# Side-chain replacements in an antibody against a LytTR family regulator

The starting design is an antibody Fv modelled against a LytTR family transcriptional regulator from Bacteroidota, whose sequence here may cover just one domain. Every structure and outcome below is computed, and none comes from a binding measurement.

Target sequence: MPEKTITGSSLILLPGNSGIAVLDIGSIIRIQAISNYSKLFFTNGKKLVVAKVLKRFEEDLAANDFIRPHRTHLVNKKFILRYIDGEGGKIELHNGELIDVSKRRKPEFLHHWSTNAC

Starting design: VH: QVQLVQSGAEVKKPGASVKVSCKGSGYNFSRSAMHWVRQAPGQRLEWIGEIGPLLSYTKYNQKFKGRVTLTVDISASTAYMELSSLRSEDTAVYYCARLNIVITKDLDIWGQGTLVTVSS VL: DVVMTQSPLSLPVTPGEPASISCRSSQSLLKGKSNSYLNWYLQKPGQSPQLLIYGASNRYSGVPDRFSGSGSGTDFTLKISRVEAEDVGVYYCMQSTYDPLTFGQGTKVEIK

Co-folded model of the target and the binder:
């Protein structure tokens, strides 16, 4: 069984009830770390919890314009609407959600945001 | 070049609705929020609201109390502002303006404006 | 709502002379490490507004260097070092730190 995330593609393979679920990476808004699990949030409002840590998702999606503003959040840059400044600040997503940016990660986030916007 | 082109002038009676269009070109329409601003004759500019195109997230100025609806058609690169229950004080030039995601929270490109006249 | 107050509201100028416009906000516009989210726009007669200055002091692309912005927090200034005839119109400050976005009353700059 192939278990590695396919990098550079529009699809991601995750464990599912009937074997491997094939999911559109472009439909993932964000991924949140919850204990030893990750929760994926999709454009259609559905959510998926998988036994895969956020760091692995970050690595597997490195070619797909995901950024990590906080140790518990990995966000699809496509869905970031704006950055709201503060100590670390927050990002507002195209669905109105606010995601924290940690103080430590703020400089790298702003660099990636400003150079890759447009 | 980045450009926002709005629909033409409208004359409406009180109680009617108006829908103004704003077509964007020269940039990735789906990535930038669209703002709507109006200017009544001799008055300051007044923010109406904004819409994020990808998921149609909206924010509205409370002043309009549910009379305004913002929508987008991404495939047509067009944003719409509908204002209902028109009153004479709604007579104004209505502008669309985009959020520049590079310089954040800046309305850098504005449409040419759409005059809406509300009279009996 | 954050109230934006401009001064003066009317500013007759002689070409070649400097001009200065003040904008004050009812609340501090400062957020984080960046300067205040305060923009200046020029609306020339019969035209839509055009962005001149963003973030209190940054000139937008294509804006002549005779335009400069300064200030932080609640007090902001737009300066034109040498006014040209094409600079006539109404200048607006706008804050985008808080919802709703709010504009000043405008300062009408005209040739005397």
């Amino acid at each position: 069984m192939p278990e590695k995330t396919i990098t550079g593609s529009s699809l991601i393979l995750l464990p599912g009830n009937s074997g491997i679920a094939v999911l559109d990476i472009g439909s993932i808004i964000r991924i949140q770390a919850i204990s030893n699990y990750s929760k994926l949030f999709f454009t259609n409002g559905k959510k998926l919890v998988v036994a895969k840590v956020l760091k692995r998702f970050e690595e597997d999606l490195a070619a797909n314009d995901f950024i990590r503003p906080h140790r518990t959040h990995l966000v699809n840059k496509k869905f970031i609407l704006r950055y709201i400044d503060g100590e670390g600040g927050k990002i507002e997503l195209h669905n109105g959600e606010l995601i924290d940016v940690s103080k430590r990660r703020k400089p790298e986030f702003l660099h990636h945001w400003s150079t890759n916007a447009c | 070049q980045v450009q926002l082109v709005q629909s033409g002038a409208e004359v409406k009676k009180p109680g009617a609705s108006v829908k103004v269009s704003c077509k964007g070109s020269g940039y990735n329409f789906s990535r930038s929020a669209m703002h709507w601003v109006r200017q009544a004759p001799g008055q300051r500019l007044e923010w109406i609201g904004e819409i994020g195109p990808l998921l149609s997230y909206t924010k509205y100025n409370q002043k309009f109390k549910g009379r305004v609806t913002l929508t987008v058609d991404i495939s047509a690169s067009t944003a719409y502002m509908e204002l209902s229950s028109l009153r004479s004080e709604d007579t104004a030039v209505y502008y669309c303006a985009r959020l520049n995601i590079v310089i954040t929270k800046d309305l850098d490109i504005w449409g040419q404006g759409t005059l809406v006249t509300v009279s009996s | 709502d954050v109230v934006m107050t401009q001064s003066p509201l009317s500013l007759p100028v002689t070409p070649g002379e400097p001009a200065s416009i003040s904008c004050r906000s009812s609340q501090s516009l400062l957020k984080g490490k960046s300067n205040s989210y305060l923009n200046w726009y020029l609306q020339k007669p019969g035209q839509s507004p055009q962005l001149l200055i963003y973030g209190a002091s940054n000139r937008y692309s294509g804006v002549p260097d005779r335009f400069s912005g300064s200030g932080s927090g609640t007090d902001f200034t737009l300066k034109i070092s040498r006014v040209e005839a094409e600079d006539v119109g109404v200048y607006y400050c706008m804050q985008s730190t808080y919802d709703p976005l709010t504009f000043g009353q405008g300062t009408k700059v005209e040739i005397k």

HC and LC mark the binder's heavy and light chains, each numbered sequentially rather than by an antibody scheme.

In the second heavy-chain loop, HC L54 rests against target K78, F79 and H94, HC L55 against target T43, H94 and N95, and HC Y57 against target N95 and G96. HC E50 forms a salt bridge with target R82, while HC K59 pairs with target E92 and lies near the like charge of R82. In the third loop, HC L99 meets target R82, and HC I101 and HC V102 meet target A117. LC Y37 leans on target D85.

## Design 1: HC I101L/LC Y37V

Problem: What comes of reshaping one hydrophobic side chain and shrinking an aromatic one?

Solution: The design ranks worse than the start, which remains the running best. The old residues touch target A117 and D85, respectively, but the variant cannot be placed reliably. Neither replacement can be singled out as the cause.

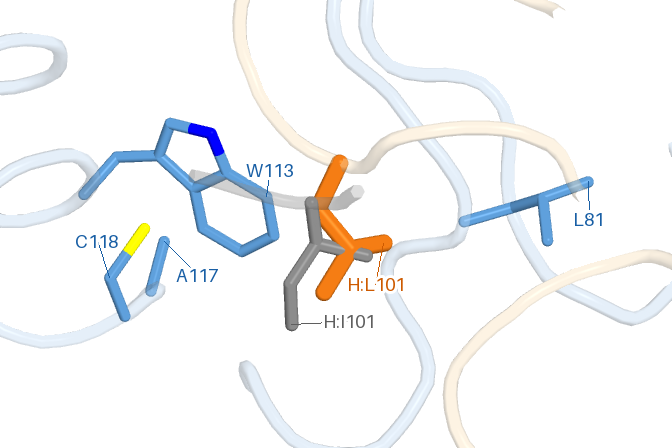
HC I101L near target L81, W113, A117 and C118, with the old side chain gray, the new one orange and target residues blue. Only one of the repeated predictions is pictured each time, with dashes for its possible hydrogen bonds; the description keeps to bonds found in a majority of the models.

## Design 2: HC Y57H/LC T97S

Problem: How does a smaller ring fare alongside a threonine-to-serine replacement in the third light-chain loop?

Solution: Predicted affinity increases greatly, and both replacements enter the running best. HC H57 lies against target N95 and G96, as tyrosine does, while neither residue at LC 97 keeps steady contact with the target. HC V102 loses its contact with target A117. Location makes histidine the likelier contributor, but its effect is not isolated, and these contacts do not explain the gain.

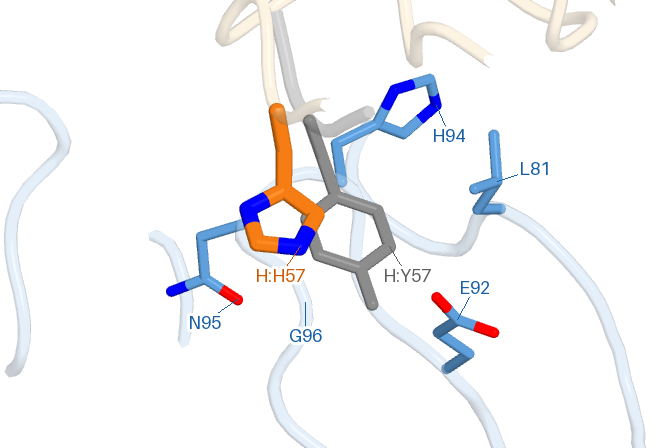
HC Y57H beside target E92, H94, N95 and G96.

## Design 3: HC L54E/LC Y37W

Problem: What happens when a leucine becomes acidic and a tyrosine gives way to a larger ring system?

Solution: This pair is far inferior by the score and is set aside. In the running best, HC L54 nestles against target K78, F79 and H94, and LC Y37 hydrogen-bonds to the backbone of target D85. The variant has no dependable pose. Charge at a packing site or loss of the tyrosine hydroxyl could each be costly.

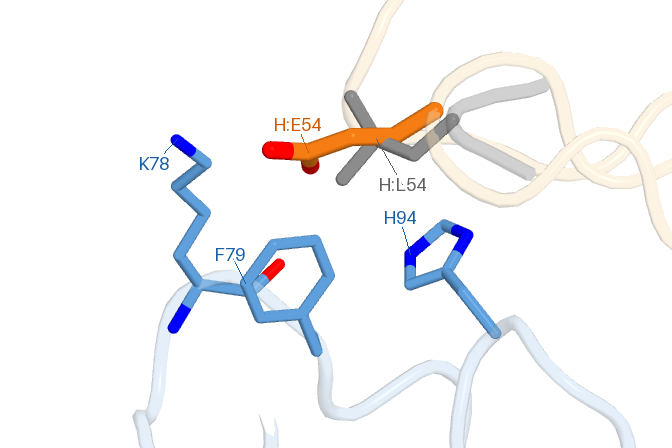
HC L54E laid onto the earlier design's pose, with target K78, F79 and H94.

## Design 4: HC L54S

Problem: How does a small polar residue compare with leucine here?

Solution: The variant is predicted to bind much more weakly, so leucine stays. Its placement is uncertain, but serine probably offers too little nonpolar surface to cover the rings of target F79 and H94 and the hydrocarbon stretch of K78.

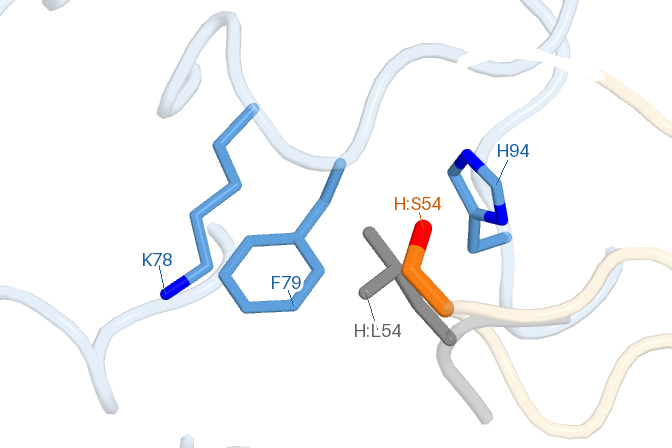
HC L54S superimposed on the earlier design's pose, beside target K78, F79 and H94.

## Design 5: HC L54N

Problem: What about asparagine, which is polar but closer to leucine in shape?

Solution: It ranks far worse than the running best and is dropped. Again no trustworthy pose emerges. Since a similar branched outline is not enough, the patch formed by target K78, F79 and H94 seems to favor leucine's hydrophobic character.

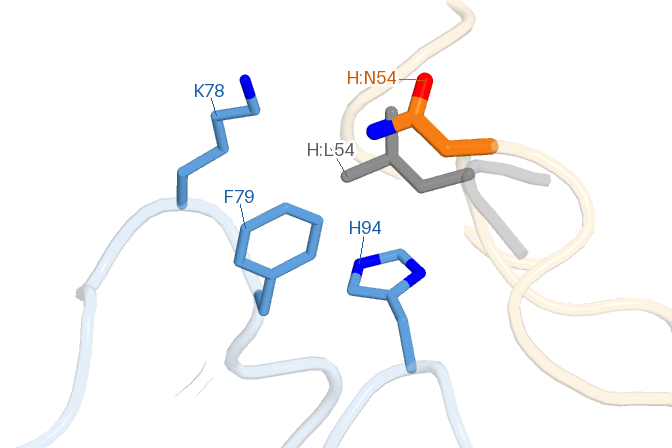
HC L54N overlaid on the earlier design's pose, near target K78, F79 and H94.

## Design 6: LC Y37F

Problem: What is the effect of removing only the hydroxyl from this tyrosine in the first light-chain loop?

Solution: Predicted affinity decreases sharply, and tyrosine is kept. Phenylalanine retains the ring but cannot make the side-chain hydrogen bond to the backbone of target D85. That loss is a plausible cause, although the variant's own contacts are too uncertain to read.

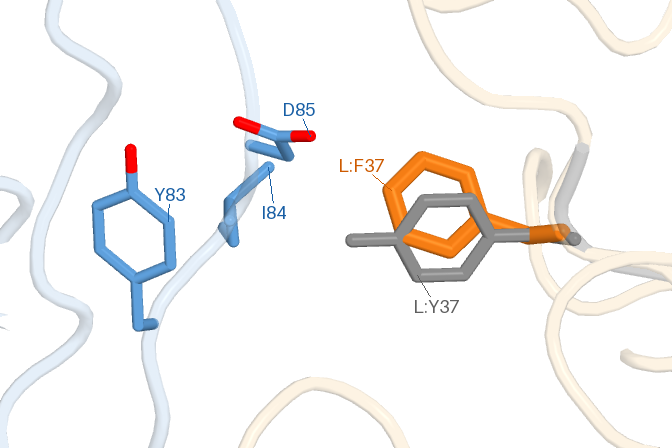
LC Y37F with target Y83, I84 and D85.

## Design 7: HC I101V/LC N35K

Problem: How does a shorter side chain in the third heavy-chain loop combine with a new lysine in the first light-chain loop?

Solution: The combination is inferior by the score and is not carried forward. HC V101 keeps isoleucine's contacts with target W113 and A117 and adds a hydrogen bond from its backbone to W113. LC N35 hydrogen-bonds to target D85, whereas lysine only grazes it, and LC K31 loses its D85 contact too. The cost may therefore lie on the light chain, where an opposite charge need not make up for a well-placed hydrogen bond.

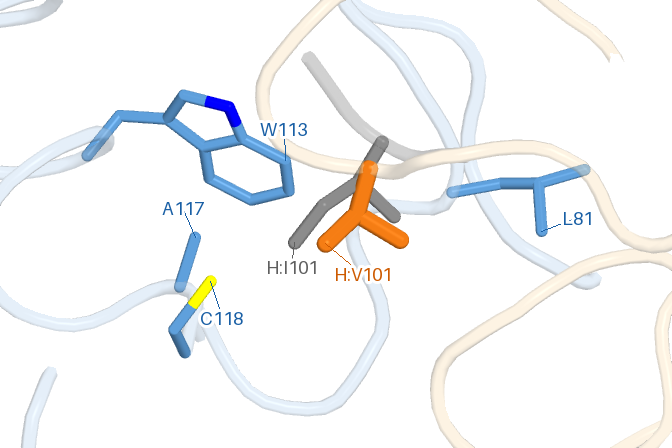
HC I101V among target L81, W113, A117 and C118.

## Design 8: HC I101R

Problem: What does a long, positively charged side chain do in place of this isoleucine?

Solution: The design is predicted to bind more tightly and becomes the running best. Arginine stays against target W113 and hydrogen-bonds to it through its own backbone, though the contact with target A117 lapses. Valine makes that backbone bond too, so it is not unique to arginine. The longer, flexible chain may help the loop settle against the tryptophan.

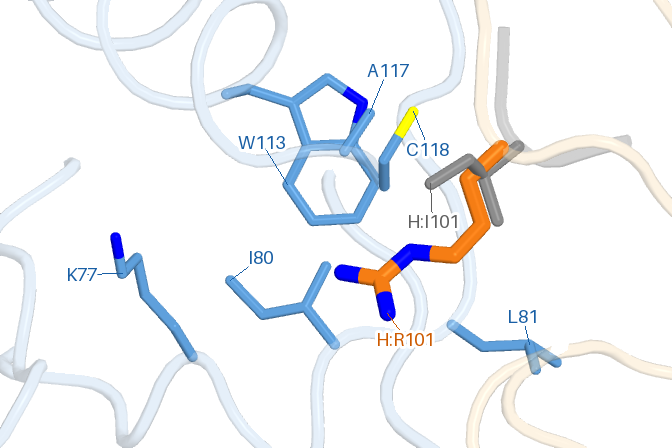
HC I101R with target K77, I80, L81, W113, A117 and C118.

## Design 9: HC R101S

Problem: How does serine compare with the newly adopted arginine?

Solution: By the score it is far inferior, and arginine remains. The model cannot settle on a placement for the variant. Serine has the same backbone groups but little surface to lay against target W113, which suggests that side-chain bulk matters here.

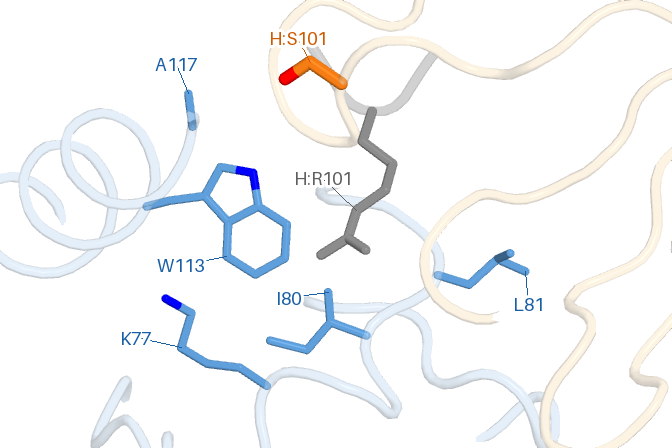
HC R101S near target K77, I80, L81, W113 and A117.

## Design 10: LC K31N

Problem: What follows when this lysine in the first light-chain loop becomes a shorter, neutral amide?

Solution: Predicted affinity decreases, leaving the running best unchanged. Lysine lies along target I84 and D85, while asparagine makes no lasting contact, perhaps for lack of reach. A new hydrogen bond from LC S34 to target D85 apparently does not compensate.

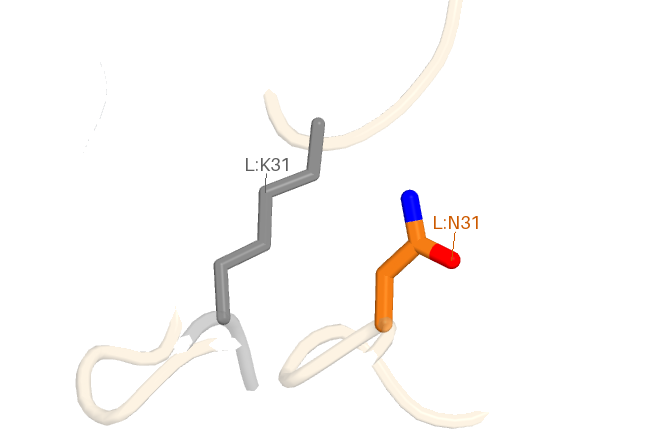
LC K31N with the old binder laid onto the new pose and no target residue close enough to draw.

## Design 11: HC R31H/H57Y

Problem: What results from putting histidine in the first heavy-chain loop while restoring tyrosine in the second?

Solution: The design ranks far worse, and neither replacement is kept. HC R31 brushes target L81, H94, N116 and C118, while histidine brushes only H94 and C118. HC Y57 retains the contacts with target N95 and G96 and adds H94. Together with design 2, this points to a preference for histidine at HC 57, though both comparisons include another replacement.

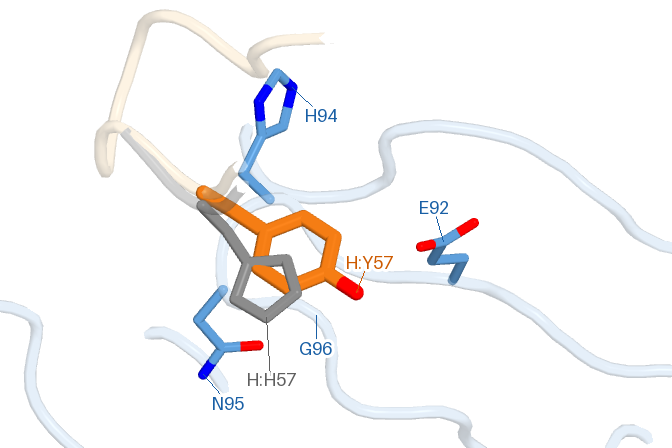
HC H57Y beside target E92, H94, N95 and G96.

## Design 12: HC L55V

Problem: How does a shorter side chain that is still hydrophobic fare in the second heavy-chain loop?

Solution: The model predicts much weaker binding, so leucine is retained. In the running best it spans target T43, F79, H94 and N95. Valine branches closer to the backbone and may fall short of that surface, but there is no reliable pose to confirm this.

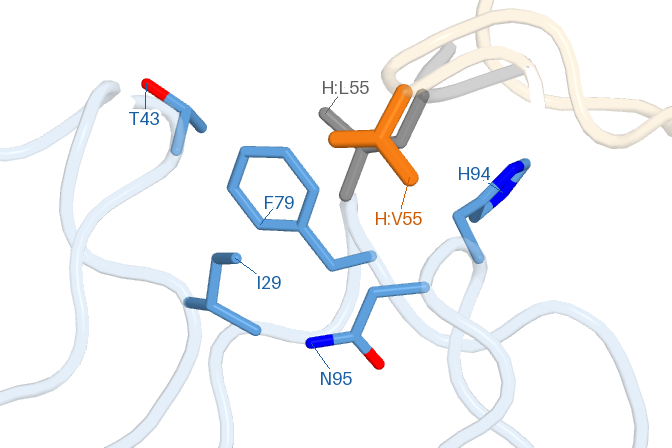
HC L55V with target I29, T43, F79, H94 and N95.

## Design 13: HC L54V/H57W

Problem: What if one side chain in this loop shrinks while another grows?

Solution: Predicted affinity decreases steeply, and the pair is discarded. The variant's position on the target is unresolved. Valine may cover target K78, F79 and H94 less fully than leucine, and tryptophan may crowd histidine's place by target N95 and G96, but the effects cannot be separated.

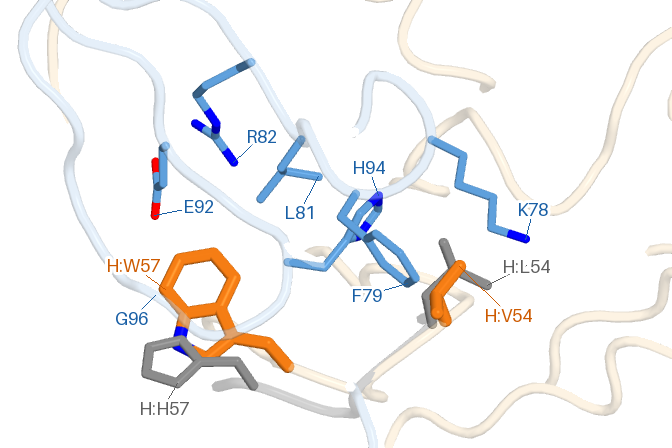
HC L54V/H57W among target K78, F79, L81, R82, E92, H94 and G96.

## Design 14: LC Y37L

Problem: How does an aliphatic side chain perform in place of this tyrosine?

Solution: It ranks worse, so tyrosine stays. Leucine only skims target I84, giving up both the packing against target D85 and the hydrogen bond to its backbone. LC K31 also loses touch with D85. Elsewhere, the HC R31 backbone gains a hydrogen bond to target H94 and HC D106 gains a salt bridge with target R82, seemingly too little to offset the losses.

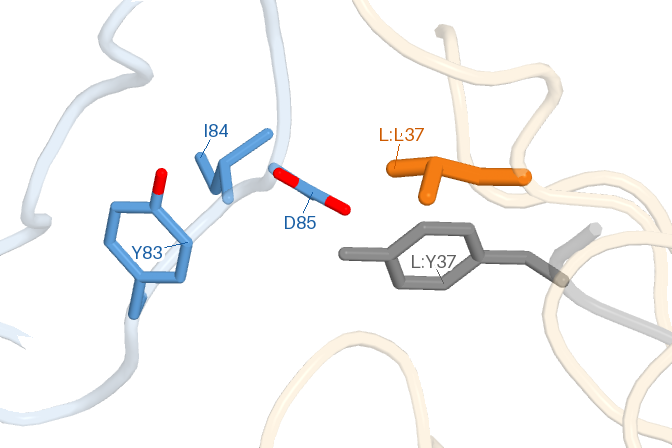
LC Y37L next to target Y83, I84 and D85.

## Design 15: HC P53V

Problem: What happens when the proline just before HC L54 becomes valine?

Solution: This design is superior by the score and takes over as the running best. Both residues make only glancing contact with target H94, and the gains appear elsewhere. The HC R31 backbone hydrogen-bonds to H94, while HC R101 bonds to the backbone of target L81 and rests against target A117. Releasing proline's backbone constraint may let the neighboring loops sit more closely.

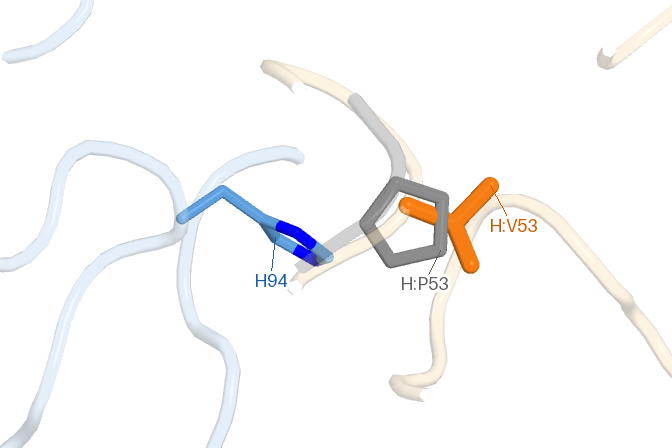
HC P53V beside target H94.

## Design 16: LC K31N

Problem: With HC V53 in place, how does asparagine compare with lysine at LC 31?

Solution: The variant is predicted to bind more weakly, and lysine is kept. This time asparagine hydrogen-bonds to the backbone of target D85, and LC S34 again bonds to D85. Lysine's packing along target I84 and D85 is lost in both backgrounds, suggesting that it is worth more than the added polar contacts.

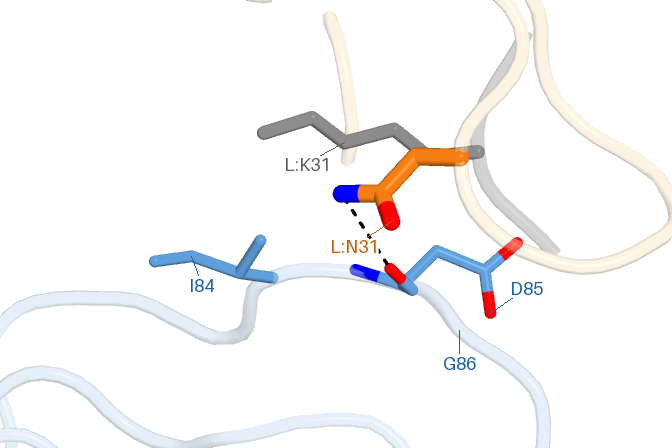
LC K31N with target I84, D85 and G86.

## The best design and what the target favors

Design 15 is the overall best, carrying HC P53V/Y57H/I101R and LC T97S. It ranks far better than the start, and its interface is predicted with confidence.

Final sequence: VH: QVQLVQSGAEVKKPGASVKVSCKGSGYNFSRSAMHWVRQAPGQRLEWIGEIGVLLSHTKYNQKFKGRVTLTVDISASTAYMELSSLRSEDTAVYYCARLNRVITKDLDIWGQGTLVTVSS VL: DVVMTQSPLSLPVTPGEPASISCRSSQSLLKGKSNSYLNWYLQKPGQSPQLLIYGASNRYSGVPDRFSGSGSGTDFTLKISRVEAEDVGVYYCMQSSYDPLTFGQGTKVEIK

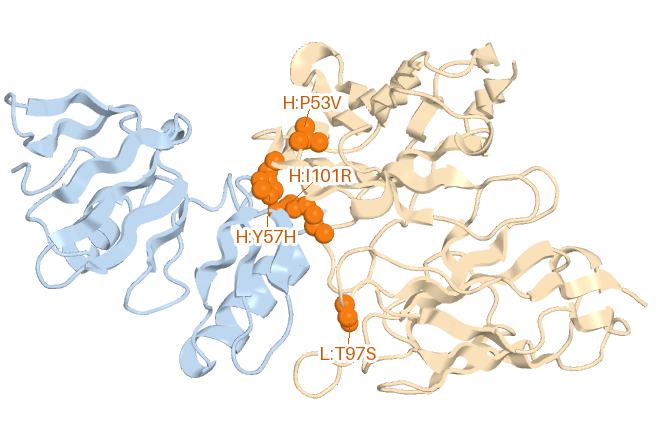
The whole final complex, with the target pale blue, the binder pale orange and side chains that differ from the start as orange spheres.

The predictions favor leucine at HC 54 and HC 55, covering the surface around target F79 and H94. Beside them, valine is preferred to proline at HC 53. Histidine appears to suit HC 57, where it hydrogen-bonds to the backbone of target N95 in the final model, although that preference rests on paired replacements.

At HC 101 they favor arginine, long enough to lie against target W113 and A117 while bonding to the backbones of target I80, L81 and A117. The salt bridges from HC E50 to target R82 and from HC K59 to target E92 persist, and HC A33, HC L99 and HC I103 cover target L81 through Y83, but no replacement tests these positions.

Around target D85, the predictions favor a long lysine at LC 31, a hydroxyl-bearing tyrosine at LC 37 and, less certainly, a hydrogen-bonding asparagine at LC 35. They argue against polar residues at HC 54, shortening HC 55 to valine or HC 101 to serine, asparagine at LC 31, and removing the hydroxyl at LC 37.